# Shaping a minibinder for a bacterial response regulator

The target is a bacterial response regulator transcription factor, or possibly one domain of it. Its binding site spans helices, strands and loops, with a hydrophobic stretch bordered by charged side chains.

Target sequence: MTAAPSDGLVRPSLLLADDDAVVRSILTGQMGSSFDVLPAAADADEAIELAERMRPDAALIDVNMPGGGGLTAVREIARRSPETCLVVLSADETRESVVELLDAGAMAYVRKGASGAEIVETLEASIRAHAALAAG

The starting binder, 64 residues forming two helices: MSDEEFEDFAILFLSFFLESVNDYLEKNGGEISEEDKQRFKKLKKATKKEIKEELEELEKEEKQ

Computed backbone of the complex, before any changes:
């Protein structure tokens, strides 16, 4: 359910993936009033498994997960759960990394310094656009 | 353009795309015709292509 999630009637499901437990806790708190936040993933393997199994409306993926895990998660989730809207959360990526993430399937890109409200707004806009453009 | 500035450029262009789709949906009661869906799919691809082309131009300029 992606239509008008900002109305609060039905909250879209959201997967969070970040290797930092403090960040996972903060984001869960910040997103919880707008989204049905699924158990957060600590690495790419968990994120991919959860996305494939639970098929969330969106995934917010930390690009800075070690070992290229952010790109791996975006690429694999795009393949295994194509209805999941992929938004990346990042700091200080190279120009080449930004393009790789977009090619892998990221719908939007948000800096880690963004406010919780800005992250929510980007997620809501991304989910709505993603759902509208899905093959019917 | 620095890596940070390129990130900002990419974020800006993606936000333009998102705003375009969402403004359309708001004006049309959350509905989208199949024709306009295809137009927005092309716009999404063009937005990502523009970002990629900017990278290519920067690489050319840095070789001078």

Binder helix 1 runs past target Y109, R111 and M107 toward R128 and A129, while helix 2 meets target L133, L102, V99 and R95. Throughout, residues numbered 90 or above belong to the target, and the rest to the binder.

All structures and binding outcomes here are computed, and none has been measured. Each variant is built on the working design, meaning the best one so far.

## 1. I11M, L25W and L55W

In simulations of the complex, the I11M, L25W and L55W variant is predicted to bind far less favorably than the starting design. M11 and W55 keep their predecessors' partners, but W25 loses target A132, and binder N22 stops resting against R128. Tryptophan may be too bulky at position 25, though the blame cannot be assigned to any one replacement. All three are dropped.

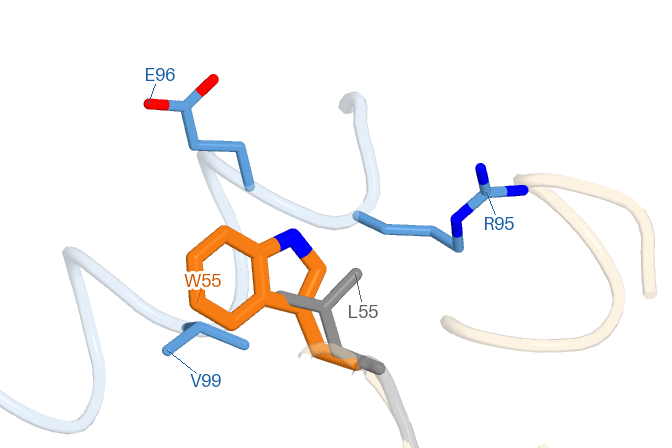
L55W beside target R95, E96 and V99, with the old side chain in gray, the new one in orange and target residues in blue. Throughout, dashed lines are the polar contacts of just the one model drawn; only those that persist from model to model count as bonds in the text.

## 2. E4S, K37R and L55F

Next to the working design, the E4S, K37R and L55F variant is predicted to bind better. On helix 2, R37 still touches target L133, and also reaches A135 and hydrogen-bonds to the backbone of A132. F55 lays an aromatic ring against R95, E96 and V99, where leucine sat. On helix 1, S4 preserves a backbone hydrogen bond with R111.

Elsewhere, binder E59 gains a salt bridge to R95, while F40 loses L133. Arginine's longer reach and phenylalanine's broader face could both help, but neither is tested alone. All three replacements carry forward.

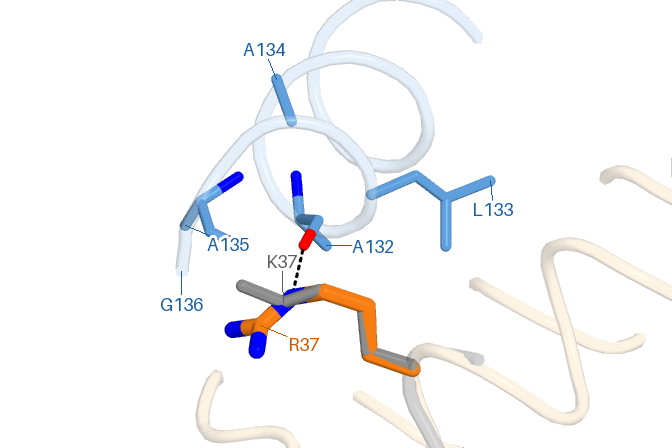
K37R with the target stretch from A132 to G136.

## 3. S2N

With S2N, predicted affinity stays about level with the working design. Neither serine nor asparagine makes lasting contact with the target from this N-terminal loop, which probably explains the indifference. S2 stays.

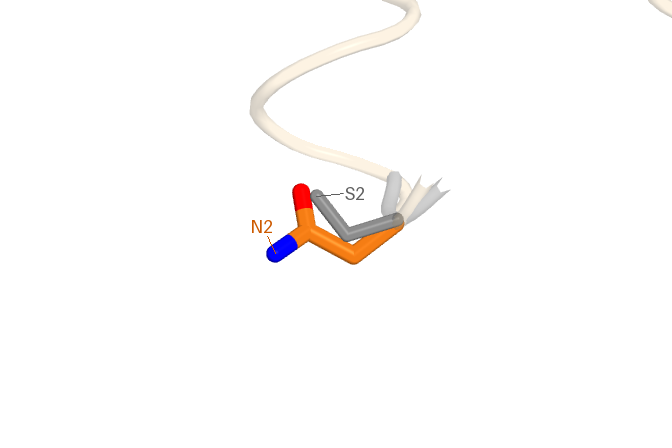
S2N, with no target residue near enough to be drawn.

## 4. S4D, F6E and I11M

In the modelled complex, the S4D, F6E and I11M variant binds far less favorably than the working design. On helix 1, F6 covered target R95, V98 and V99; E6 forms a salt bridge with R95 but abandons both valines. D4 loses the backbone hydrogen bond with R111, and binder E7 loses its salt bridge there, although M11 adds an R111 contact.

Swapping a ring for a charge beside hydrophobic valines is a plausible cost, but the other replacements may contribute. None is kept.

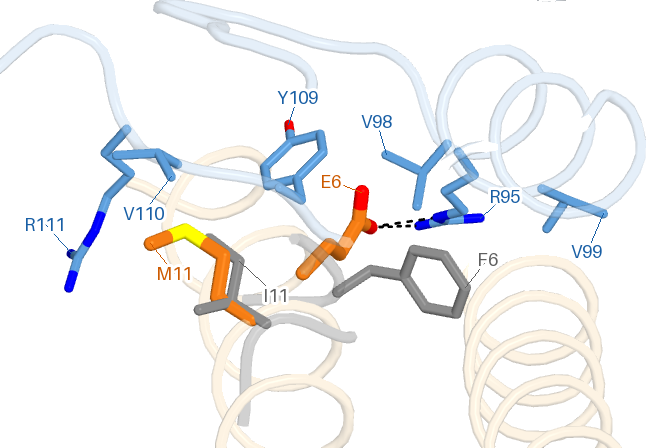
F6E and I11M with target R95, V98, V99, Y109 and R111.

## 5. E7L

Compared with the working design, the E7L variant is expected to bind better. This helix 1 glutamate had a salt bridge with target R111 and hydrogen bonds to Y109 and the E93 backbone, but it also sat near negatively charged D92. Leucine gives up those bonds and nestles against S90, Y109 and R111, while binder L14 gains contact with Y109.

Removing the repulsion, along with the cost of pulling a charge out of water, likely outweighs the lost bonds. E7L joins the working design.

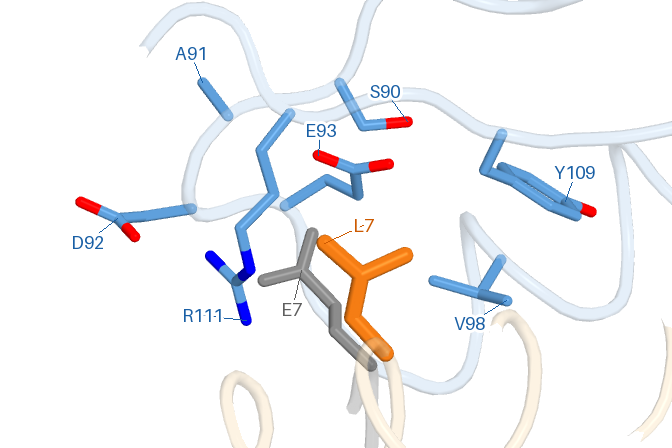
E7L among target S90, D92, E93, Y109 and R111.

## 6. K44H

For K44H, computed affinity is essentially that of the working design. Histidine keeps lysine's contact with target M107 from helix 2 and adds L133, yet the extra contact brings no evident benefit. K44 remains.

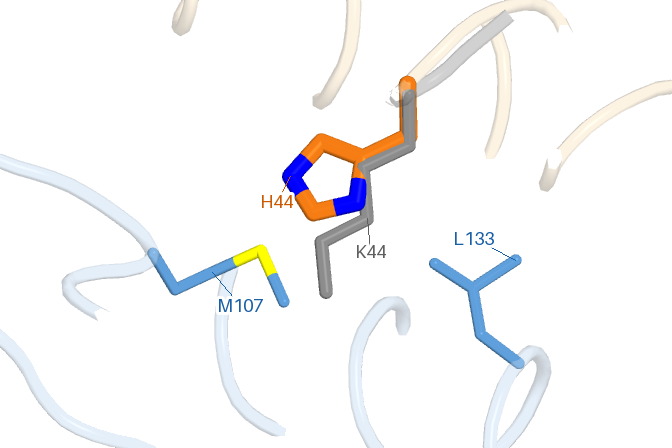
K44H beside target M107 and L133.

## 7. L18I

In the modelled complex, the L18I variant binds about as favorably as the working design. Leucine touched target M107 from helix 1, and isoleucine also reaches A125, S126 and A129. However, nearby binder N22 loses its hydrogen bond to R128 and its close fit against A125 and R128. The gains and losses may cancel, and L18 stays.

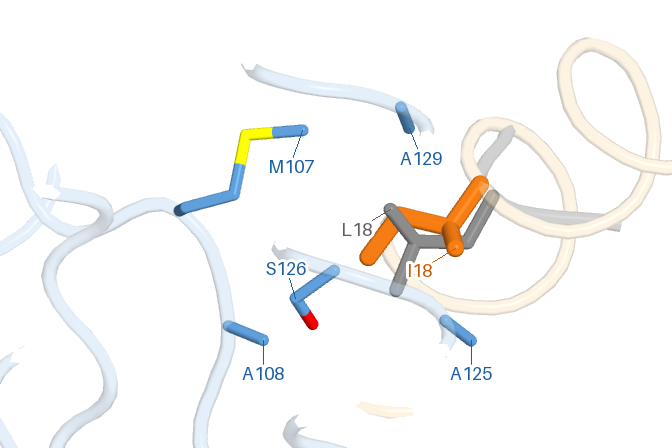
L18I with target M107, A125, S126 and A129.

## 8. N22V

Next to the working design, the N22V variant is predicted to bind far worse. From helix 1, asparagine hydrogen-bonded to target R128 and the backbone of A125. Valine's nonpolar side chain can do neither and merely leans on A125.

Since L18I lost the R128 bond without a net penalty, the A125 backbone bond may be the more important one. N22 is retained.

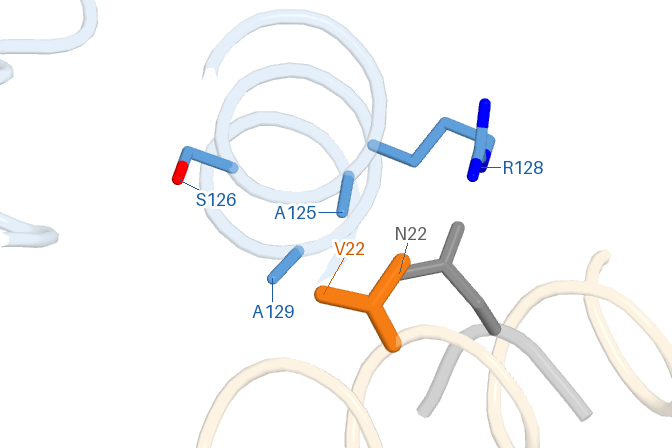
N22V with target A125, S126, R128 and A129.

## 9. E26N

With E26N, modelled affinity holds near that of the working design. Glutamate had no regular partner at this helix 1 position, whereas asparagine hydrogen-bonds to target R128. A peripheral bond may earn little because water competes for the same groups. The replacement is not adopted.

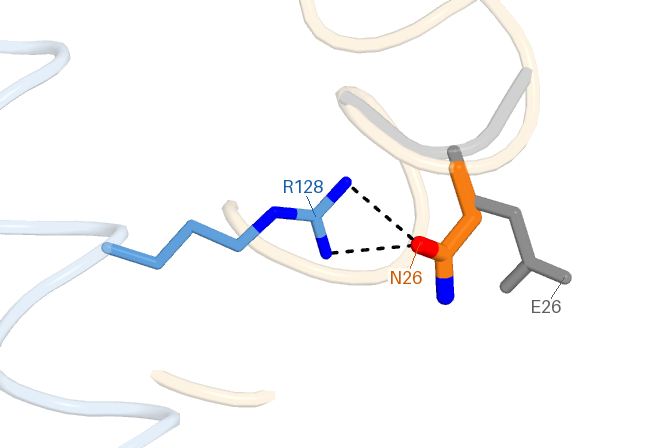
E26N near target R128.

## 10. L58A

In the computed complex, the L58A variant binds roughly as favorably as the working design. Alanine still touches target R95 from helix 2, suggesting that leucine's extra carbons contribute little here. The working design keeps L58.

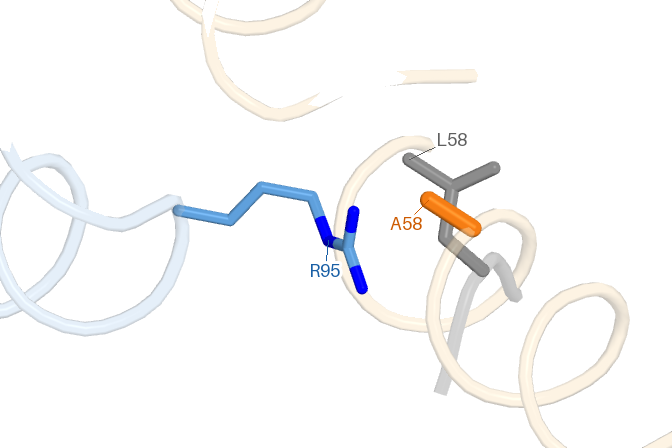
L58A beside target R95.

## 11. V21T

Set against the working design, the V21T variant is expected to bind about equally well. Threonine has nearly the shape of valine and sits against the same target residue, A129. This helix 1 position seems to accept a hydroxyl when size is preserved. V21 stays.

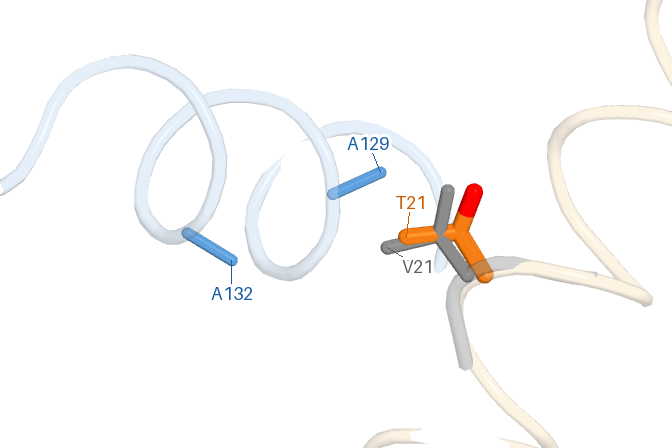
V21T with target A129 and A132.

## 12. E34F

For E34F, predicted affinity is about unchanged from the working design. This helix 2 glutamate only grazed target G136, and phenylalanine finds no consistent partner, so its ring apparently has nothing to cover. E34 remains.

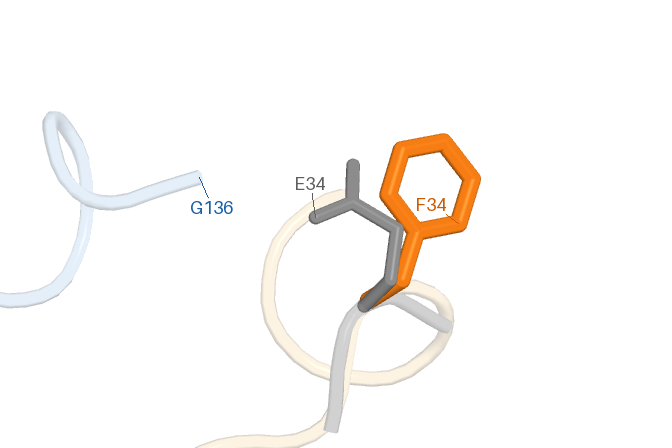
E34F near target G136.

## 13. L18W, K44W and K52R

In simulations, the L18W, K44W and K52R variant is predicted to bind less favorably than the working design. W18 trades target M107 for A125, W44 keeps M107 and adds L133, and R52 preserves the salt bridge to D103.

Other contacts shift too: binder L7 gains V98 and F17 gains M107, but L14 loses L102 and N22 fits less closely against A125. Two tryptophans may crowd the area around M107, though no replacement is isolated. All are discarded.

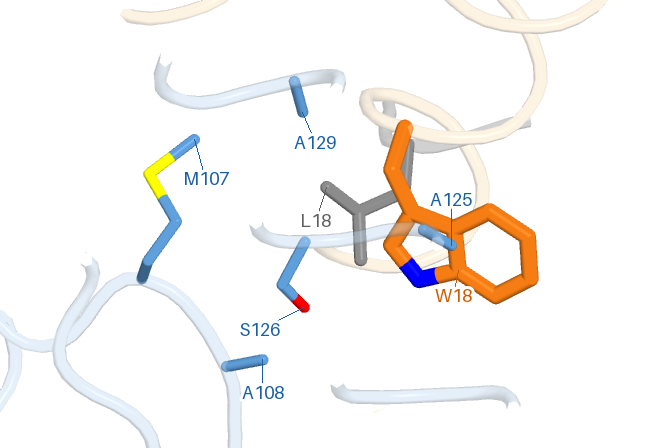
L18W with target M107, A125, S126 and A129.

## 14. L7F, L25G and E62D

Next to the working design, the L7F, L25G and E62D variant is predicted to bind worse. F7 adds target D92, E93 and V98 to leucine's contacts, and D62 keeps the salt bridge with R95. G25 loses R128 and A132, and binder N22 also lets go of R128.

Glycine removes packing surface and tends to loosen helices, making it a reasonable suspect, but a ring beside acidic residues could also be costly. None of these carries forward.

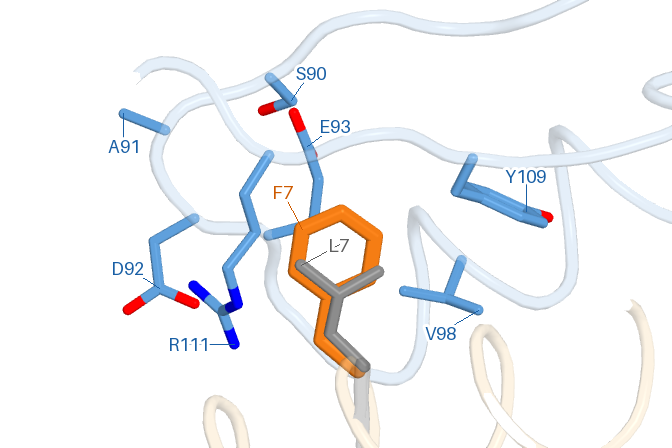
L7F among target S90, D92, E93, V98, Y109 and R111.

## 15. V21W

With V21W, computed affinity falls far below that of the working design. Valine touched only target A129; tryptophan also reaches A132 and L133 and hydrogen-bonds to the A129 backbone. Meanwhile, binder N22 loses packing against R128, and R37 against L133.

Given that threonine was tolerated, size is the likely problem, with the large ring disturbing its neighbors' fit. V21 is kept.

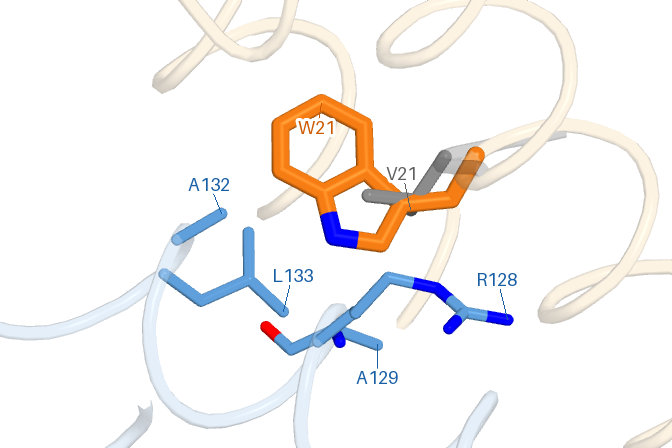
V21W with target R128, A129, A132 and L133.

## 16. L18I, L58A and E62A

In the modelled complex, the L18I, L58A and E62A variant binds about as favorably as the working design. I18 again broadens its contacts at the expense of binder N22, and A58 still meets target R95. A62 gives up a salt bridge and only brushes R95.

As the first two replacements were neutral alone, that bridge looks dispensable, perhaps because binder D3 and E59 also pair with R95. The working design is unchanged.

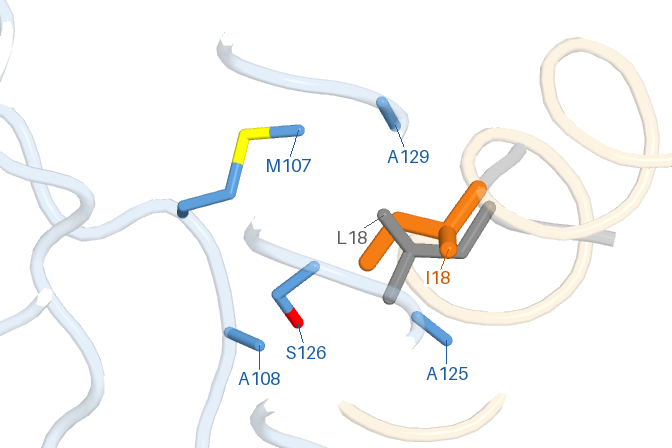
L18I beside target M107, A108, A125, S126 and A129.

## The resulting design

The best design overall is variant 5, carrying E4S, E7L, K37R and L55F. It is predicted to bind better than the start, and its interface is modelled with confidence.

Final sequence: MSDSEFLDFAILFLSFFLESVNDYLEKNGGEISEEDRQRFKKLKKATKKEIKEEFEELEKEEKQ

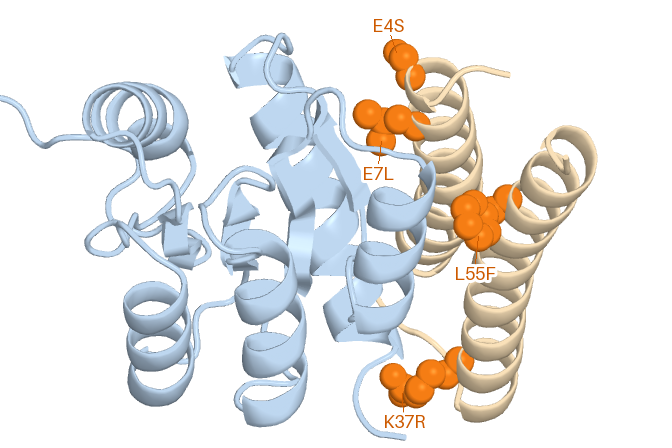
The whole final complex, with the target in pale blue, the binder in pale orange and side chains that differ from the start as orange spheres.

## What this target wants

The predictions favor a mostly hydrophobic face on helix 1. The clearest preferences are leucine over glutamate at binder position 7, near target Y109 and D92; a compact valine or threonine at 21, facing A129; and asparagine at 22, bonding to the A125 backbone. F6 over the target's valines, I11 on Y109, a medium aliphatic residue at 18 and L25 against R128 and A132 also look worth keeping, though that evidence comes largely from combined replacements.

On helix 2, the favored design has R37 by the A132 backbone and F55 against R95 and V99, a benefit seen only together with S4. Positions 2, 26, 34, 44, 58 and 62 appear more forgiving.

The predictions argue against tryptophan at 21 and valine at 22 and, less certainly, against a charge at 6, glycine at 25 or bulky rings at 18 and 25. An added contact seems to count for less than a side chain whose size and polarity suit its surroundings.